Tuning a nanobody, round by round

The target is a muconolactone isomerase domain-containing protein from Candidatus Methanomassiliicoccus intestinalis.

Target sequence: MKFLALMKINNDGIGNNDEENRKILTEKIIPGLKILESWEADGKLEGGLFHGQRSAVLIVEAESLDELDGMMETLHLNGAFDADIIELQPISDALAKDEEVLKTLDSSDA

Starting nanobody, numbered sequentially along the chain: EVQLVESGGGVVQPGGSLRLSCVASRIDIRLRDIAWYRQTPGNQRDWLATIVRGDITMYADSVKGRFTVSRDNAKNTVYLQMNSLRPEDTALYYCRDIFKSYWGQGTLVTVSS

A model of the two together, with the target as the first chain:
């Protein structure tokens, strides 16, 4: 199964001073980016981060929701990012489904 | 067959420490991303910590600073060191390869006076 993860920084991911920002970077952002780099190298995901803002678009391949949950939990950035997760279907499945619908419509017209 | 077996649970007093073991068989633990979870009756499993390839670790807020995950490649084992235990840490504890859908029987931890 393939998923889109859209991740956006929230107010809890932005510190109020240099000390807080250093802590967010060292405890959350940098470890999370290292994990993403490792998983990208292993072919578990693809995508990237936006230029000029703390957001990411990831395409994640997982065999189950449990596997996806494990990946997203491991990236747990202590509430620093909001994530929208959307399941994707293969283009070929969508095509096959609509070809079957077309057959049904053609039979109804006969 | 790939198996991860949890052990090391027991009864401890509040403030105590316990080390859980996740022993792998038929797989090389160095190549796996292993997470720890816990579950209380009637509730979903809660994620606690993950150790990924390269020994990068991440922790849930509820256990950060108290729990430490580590890997011993020579013993093909991942550990969860639990310190400053509280009654709320009483649960059945599981380890899992996050890219597999297998769950073991778990190991029971009871924290009580």
């Amino acid at each position: 199964m393939k998923f889109l993860a859209l991740m956006k920084i929230n107010n809890d991911g932005i510190g109020n001073n240099d000390e807080e920002n250093r802590k967010i970077l060292t405890e959350k952002i940098i470890p999370g980016l290292k994990i993403l780099e490792s998983w990208e190298a292993d072919g578990k995901l693809e995508g990237g981060l936006f230029h000029g803002q703390r957001s990411a678009v990831l395409i994640v391949e997982a065999e189950s929701l449990d596997e996806l949950d494990g990946m997203m939990e491991t990236l747990h950035l202590n509430g620093a990012f909001d994530a929208d997760i959307i399941e994707l279907q293969p283009i070929s499945d969508a095509l096959a489904k609509d070809e079957e619908v077309l057959k049904t419509l053609d039979s109804s017209d006969a | 067959e790939v198996q991860l077996v949890e052990s090391g649970g027991g009864v401890v007093q509040p403030g105590g420490s316990l080390r859980l073991s996740c022993v792998a068989s038929r797989i090389d633990i160095r190549l796996r991303d292993i997470a720890w979870y816990r579950q209380t009756p009637g509730n979903q499993r809660d994620w606690l910590a993950t150790i990924v390839r390269g020994d990068i670790t991440m922790y849930a807020d509820s256990v950060k600073g108290r729990f430490t995950v580590s890997r011993d490649n020579a013993k093909n084992t991942v550990y969860l060191q639990m310190n400053s235990l509280r009654p709320e840490d009483t649960a059945l504890y599981y380890c899992r390869d996050i890219f597999k859908s297998y769950w073991g029987q778990g190991t029971l931890v009871t924290v009580s006076s």

Nothing here is measured in a lab: every structure and every outcome is a computer prediction.

How does a variant with I56->F and R96->V bind compared with the starting nanobody? It is predicted to bind far more weakly. The binder's I56, in CDR2, rests against K34 and I35 on a target helix, while R96, in CDR3, hydrogen-bonds to the backbone of target D66. Valine's side chain cannot make that bond, and phenylalanine adds bulk. The variant has no reliable placement on the target, and neither substitution can be blamed individually.

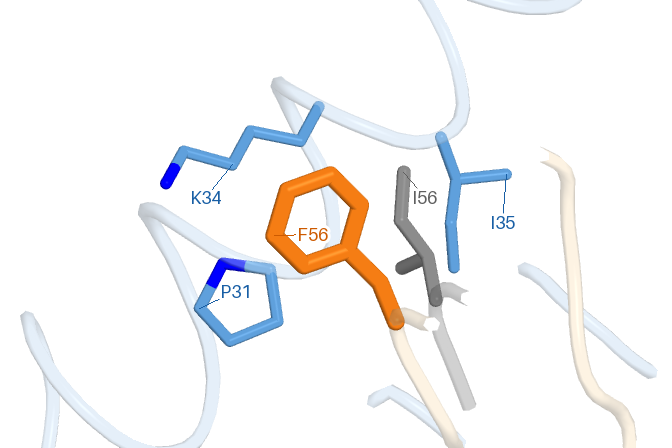
I56->F beside target P31, K34 and I35, with the old side chain gray, the new one orange and target residues blue. Only one of the repeated predictions is pictured each time, with dashes for its possible hydrogen bonds; the text goes by what most predictions agree on, which may be fewer bonds.

Does V52->T, in CDR2, send binding up, down or flat? Up, in the prediction. Valine and threonine have nearly the same shape, and both lean on target I35. The new hydroxyl has no identified partner, so the contacts do not explain the gain. This variant becomes the current lead.

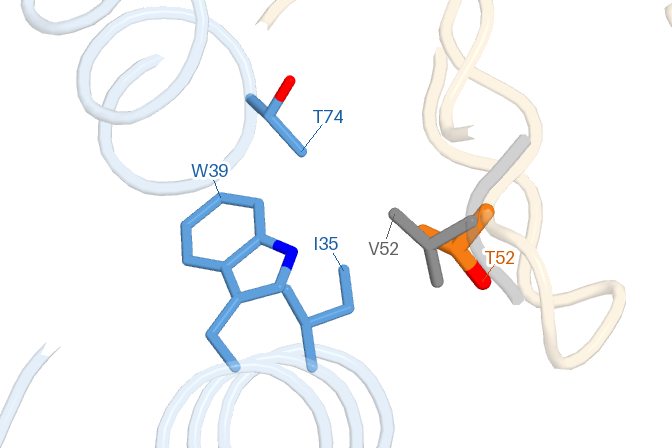
V52->T with target I35, W39 and T74.

What is the predicted effect of S101->D? Negative, and strongly so. The binder's S101, in CDR3, hydrogen-bonds to target S64, whereas the aspartate variant cannot be docked with confidence. Target D66 is nearby, so repulsion between two acidic side chains is a plausible cause. Serine stays.

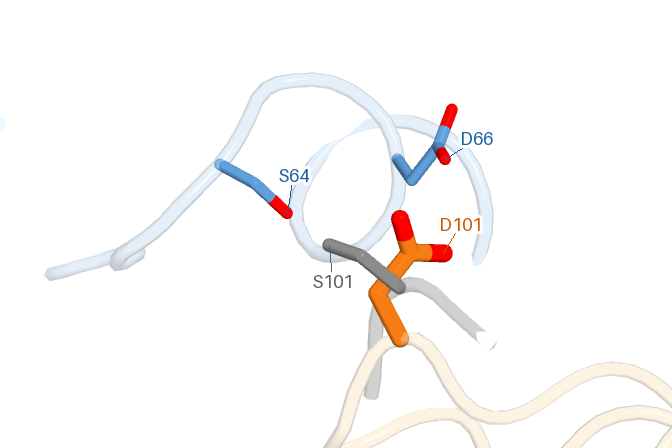
S101->D, laid onto the earlier design's pose, with target S64 and D66.

How does the G54->I variant compare with the current lead? It is predicted to bind more tightly. Glycine at this CDR2 position makes no lasting contact, but isoleucine reaches target K34 and S38. Although the binder's M58 loses touch with target I35, covering more of the helix probably outweighs that. Even a lysine offers a nonpolar surface along its stem. The current lead now carries T52 and I54.

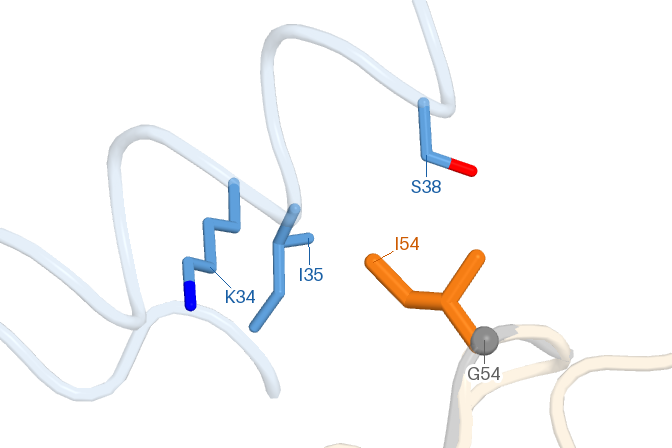
G54->I with target K34, I35 and S38.

Which way does binding move with D33->W and I54->S together? Down, by a large predicted margin. The binder's D33, in CDR1, accepts a hydrogen bond from target W39, a role the bulky tryptophan is ill suited to fill. Serine also removes most of the side chain lying against target K34 and S38. No dependable complex emerges to separate the two effects, and both are dropped.

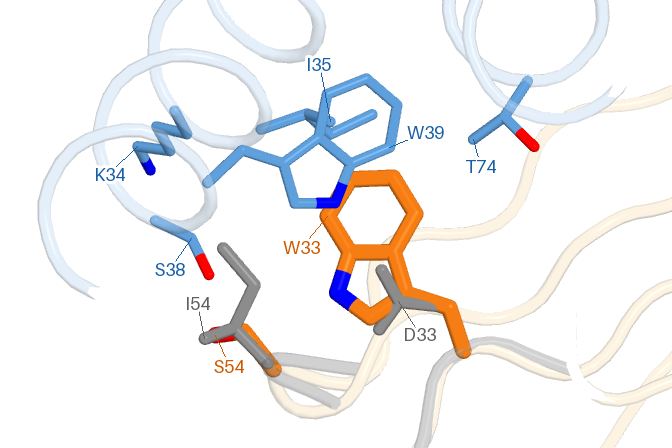
D33->W and I54->S, laid onto the earlier design's pose, with target K34, I35, S38, W39 and T74.

What does Y59->R do to predicted binding? The effect is essentially neutral. This CDR2 residue hydrogen-bonds to target H76 through its backbone, and arginine does the same. A backbone contact can survive a very different side chain, which likely explains the tolerance. With nothing gained, the current lead keeps tyrosine.

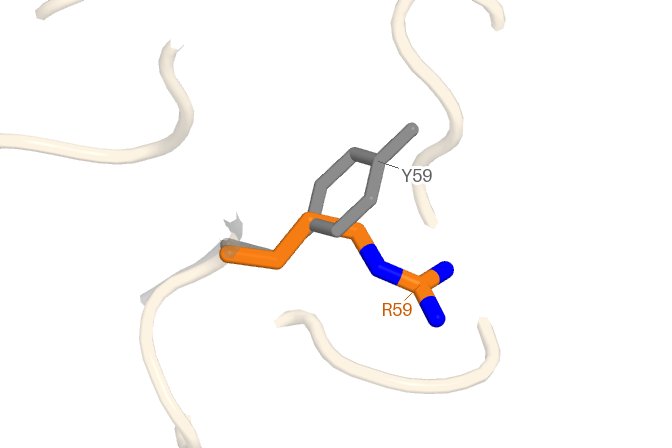
Y59->R, with no target residue close enough to be drawn.

How does I54->S fare on its own? It is predicted to bind more weakly than the current lead. Where isoleucine covers target K34 and S38, serine only grazes S38. The binder's M58 picks up target H76, but this apparently does not repay the lost nonpolar contact. Serine therefore accounts for some cost even without D33->W, and it is set aside.

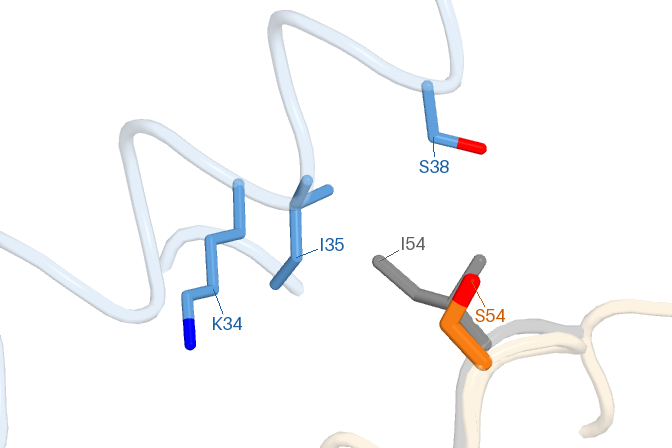
I54->S with target K34, I35 and S38.

Is binding up, down or flat with I54->Q? Down, and steeply, in the prediction. Glutamine forms a hydrogen bond to target S38, and the binder's M58 again gains target H76, but isoleucine's snug contact with target K34 and S38 is gone. An exposed hydrogen bond often earns little, since water can supply one too, and here it seems a poor trade. Isoleucine remains.

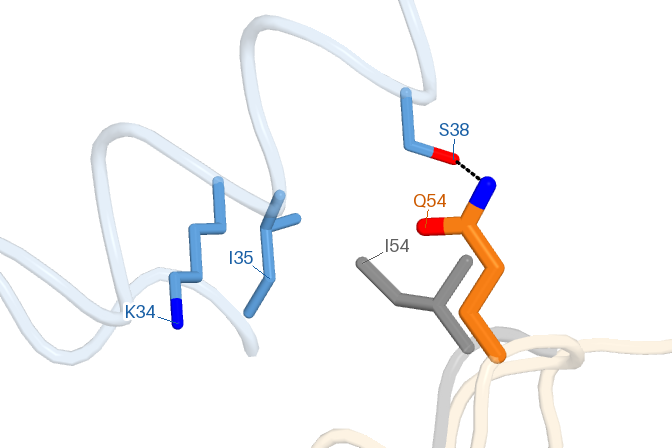
I54->Q with target K34, I35 and S38.

What is the predicted effect of combining R53->N and F99->A? Strongly negative. In CDR2, R53 forms a salt bridge with target D42, while the shorter, neutral asparagine merely brushes S38 and D42. In CDR3, F99 nestles among target W39, K44, E67 and M71, while alanine keeps only a faint touch on E67. Other contacts rearrange, with the binder's I98 leaving target W39 and S101 gaining a bond to target D66. Either the lost charge pair or the lost ring could be costly, and the pair is discarded.

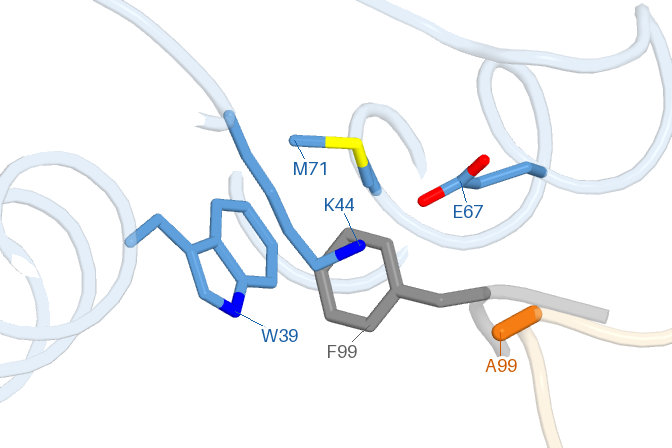
F99->A with target W39, K44, E67 and M71.

How does a variant with R96->I and I98->L, both in CDR3, compare with the current lead? It is predicted to bind much more weakly. Isoleucine at 96 cannot reproduce arginine's bond to the backbone of target D66. The binder's I98 fits against target W39, G70 and M71, and leucine, though equal in size, branches differently. The variant's position is too uncertain to show which matters, so neither is kept.

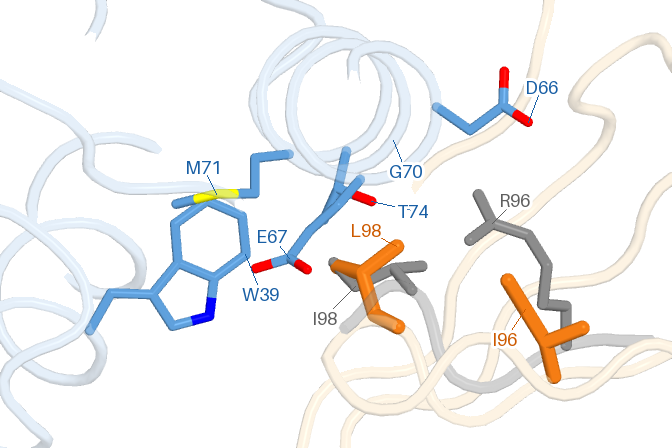
I98->L and R96->I with target W39, D66, E67, G70, M71 and T74.

Where does binding go with D33->E and I56->Q? Sharply down, according to the model. Glutamate keeps the charge of D33 but adds a carbon, which may misalign the bond to target W39. Glutamine puts a polar group where I56 now lies against target P31, K34 and I35. Both are possible causes, but no trustworthy arrangement is found, and the current lead stands.

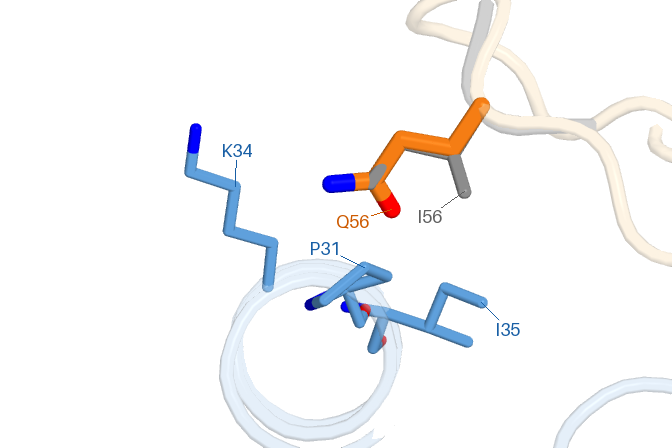
I56->Q, laid onto the earlier design's pose, with target P31, K34 and I35.

What effect is I54->T expected to have? A strongly negative one. Threonine branches like isoleucine but is shorter and polar, and the variant finds no convincing fit. Since glycine, serine, glutamine and threonine all trail isoleucine, the surface at target K34 and S38 appears to favor a sizeable nonpolar group. The contacts do not reveal why threonine does worse than serine.

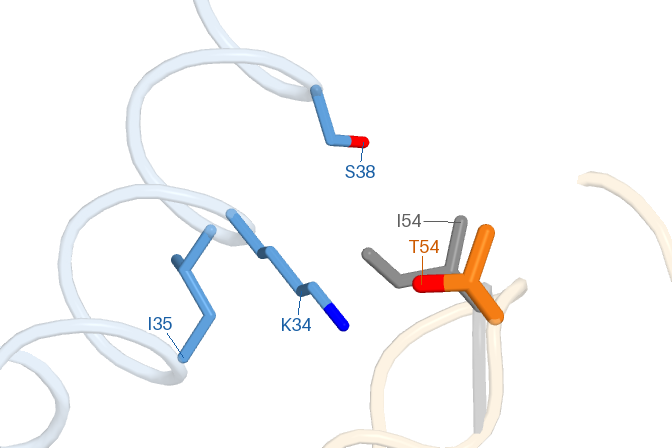
I54->T with target K34, I35 and S38.

How does the variant with I56->F and F99->I bind relative to the current lead? Far more weakly, the prediction says. A ring replaces the branched chain against target P31, K34 and I35, and a branched chain replaces the ring among target W39, K44, E67 and M71. No credible complex results. Both sites stay hydrophobic, so shape probably matters at one or both, and the original residues remain.

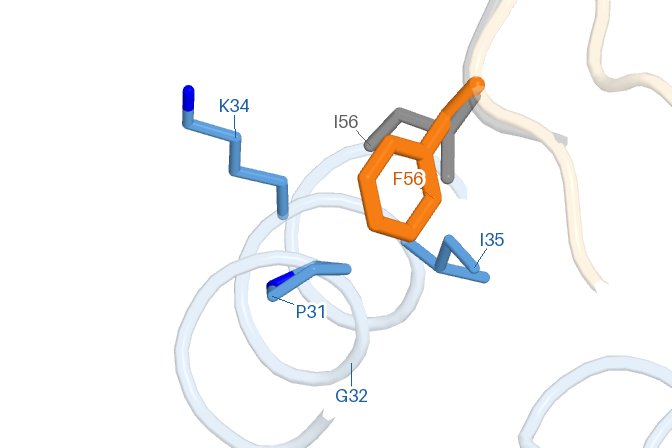
I56->F, laid onto the earlier design's pose, with target P31, G32, K34 and I35.

Up, down or flat for R96->Y? Down, as modelled. Tyrosine keeps the hydrogen bond to the backbone of target D66, adds one to that of E67 and leans on D66. The binder's Y37 also settles against target E73, though I98 loses target W39. That loss, or the removal of a positive charge beside two acidic residues, may outweigh the additions. Arginine stays.

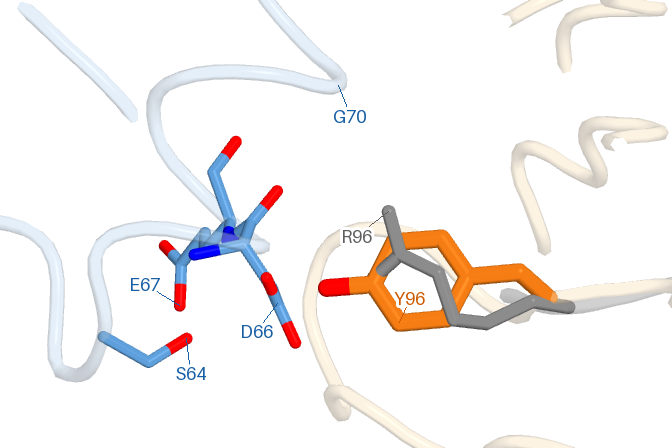
R96->Y with target S64, D66, E67 and G70.

What is the computed effect of M58->A, in CDR2? Negative, by a wide margin. Methionine rests on target T74, which alanine scarcely reaches, and the binder's framework residue D61 loses its hydrogen bond to target H76. The long side chain seems to fill space and steady the neighboring contacts, so it is retained.

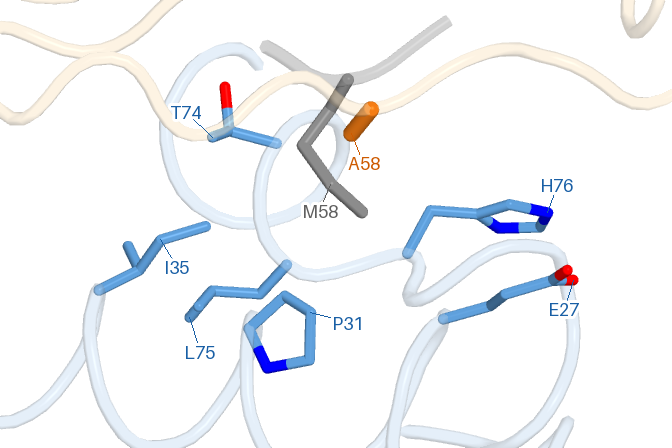
M58->A with target E27, P31, I35, T74, L75 and H76.

How does the T50->L variant measure up to the current lead? It is predicted to bind far less tightly. T50, in CDR2, both touches and hydrogen-bonds to target T74. Leucine has no hydroxyl and only skims target W39 and T74. The nanobody shifts, bringing its M58 against target N78, while its W47, Y59 and D61 all lose target H76. The small polar threonine probably helps seat the binder, and it stays.

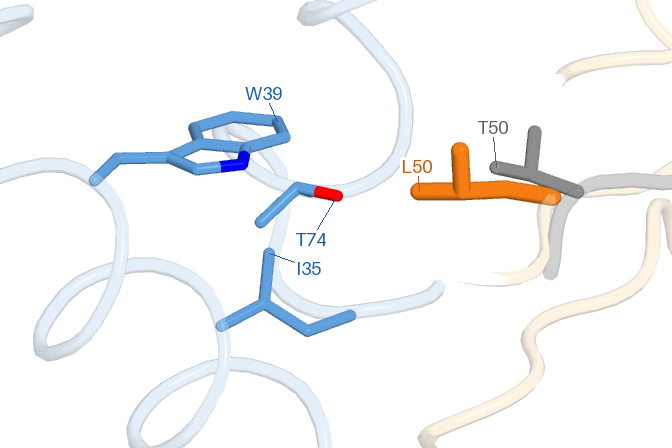
T50->L with target I35, W39 and T74.

In which direction does M58->F take binding? Well down, in the prediction. Phenylalanine trades methionine's contact with target T74 for I35, L77 and N78. The binder's W47, R53 and I54 gain contacts, but in the framework Y37 loses its bond to target E73, and W47 leaves target E73 and H76. With both alanine and phenylalanine faring poorly, the site seems to need reach and flexibility together. Methionine remains.

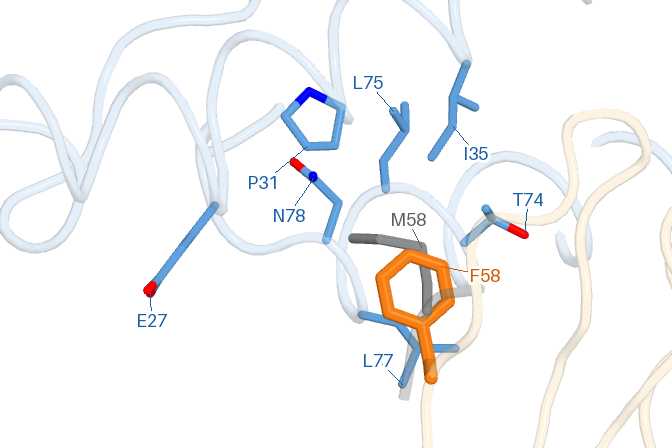
M58->F with target E27, P31, I35, T74, L75, L77 and N78.

What is the predicted effect of R53->K with T57->I, both in CDR2? Positive. Lysine preserves the salt bridge to target D42, and neither residue at 57 makes steady contact with the target. The binder's M58 regains target I35, perhaps through a small adjustment of the loop, but neither substitution can take the credit alone. Both join the current lead.

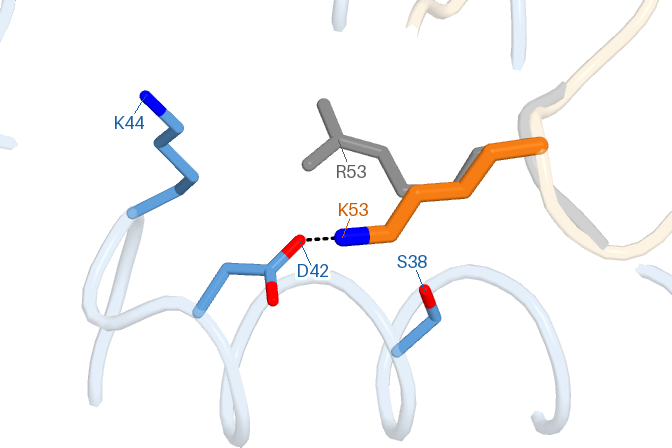
R53->K with target S38, D42 and K44.

How does the I56->K variant compare with this current lead? It is predicted to bind much more weakly. Isoleucine covers target P31, K34 and I35, while the lysine variant has no well-defined docking position. A positive charge on a largely nonpolar patch, next to the target's own lysine, is a likely reason. Isoleucine is kept.

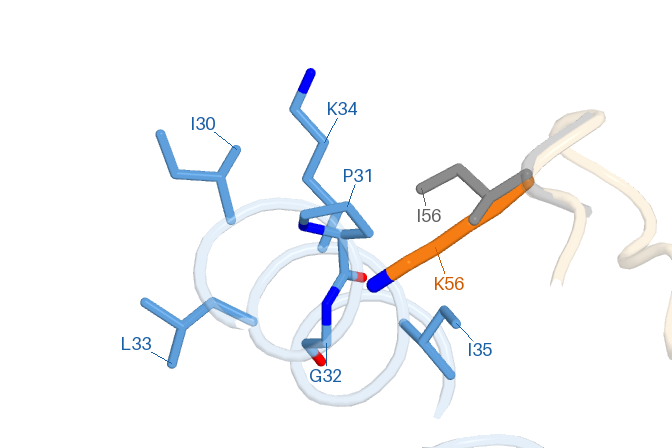
I56->K, laid onto the earlier design's pose, with target I30, P31, G32, L33, K34 and I35.

The best design overall carries V52->T, R53->K, G54->I and T57->I, all in CDR2. Its interface is modelled with confidence, and it is predicted to bind far better than the starting nanobody.

Final sequence: EVQLVESGGGVVQPGGSLRLSCVASRIDIRLRDIAWYRQTPGNQRDWLATITKIDIIMYADSVKGRFTVSRDNAKNTVYLQMNSLRPEDTALYYCRDIFKSYWGQGTLVTVSS

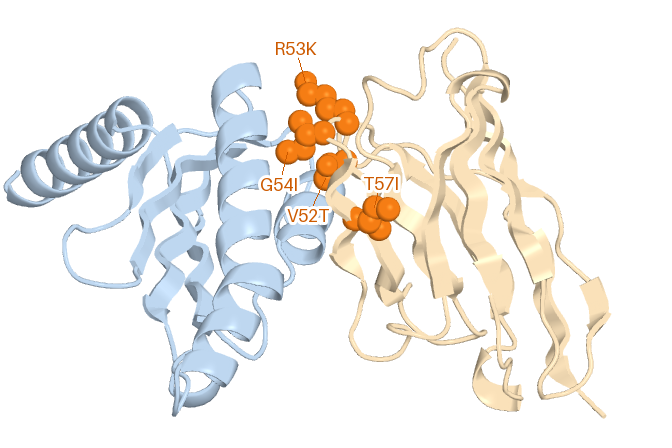
The whole final complex, with the target pale blue, the binder pale orange and the side chains that differ from the start as orange spheres.

What, then, does this target want? Along its helix from P31 to S38, the predictions favor isoleucine at binder positions 54 and 56, with threonine at 52. At target T74, they favor the small hydrogen-bonding T50 and the long, flexible M58. Binder W47, Y37, D61 and the backbone of residue 59 complete the contacts around target E73 to H76, and binder K64 pairs with target E27.

Near the target's acidic residues, the favored design has a positive side chain at 53 for D42, arginine at 96 for D66 and neutral serine at 101, with binder W103 also bonding to D66. Binder D33, I98 and F99 surround target W39 with a hydrogen-bond acceptor, a branched nonpolar chain and a ring. These three, like position 53, change only in paired substitutions, so their individual weight is uncertain.

The predictions argue against polar residues at 54, lysine at 56, aspartate at 101, leucine at 50, tyrosine at 96, and either alanine or phenylalanine at 58. They favor adding nonpolar contact where there is room while leaving the established hydrogen bonds and charge pairs in place.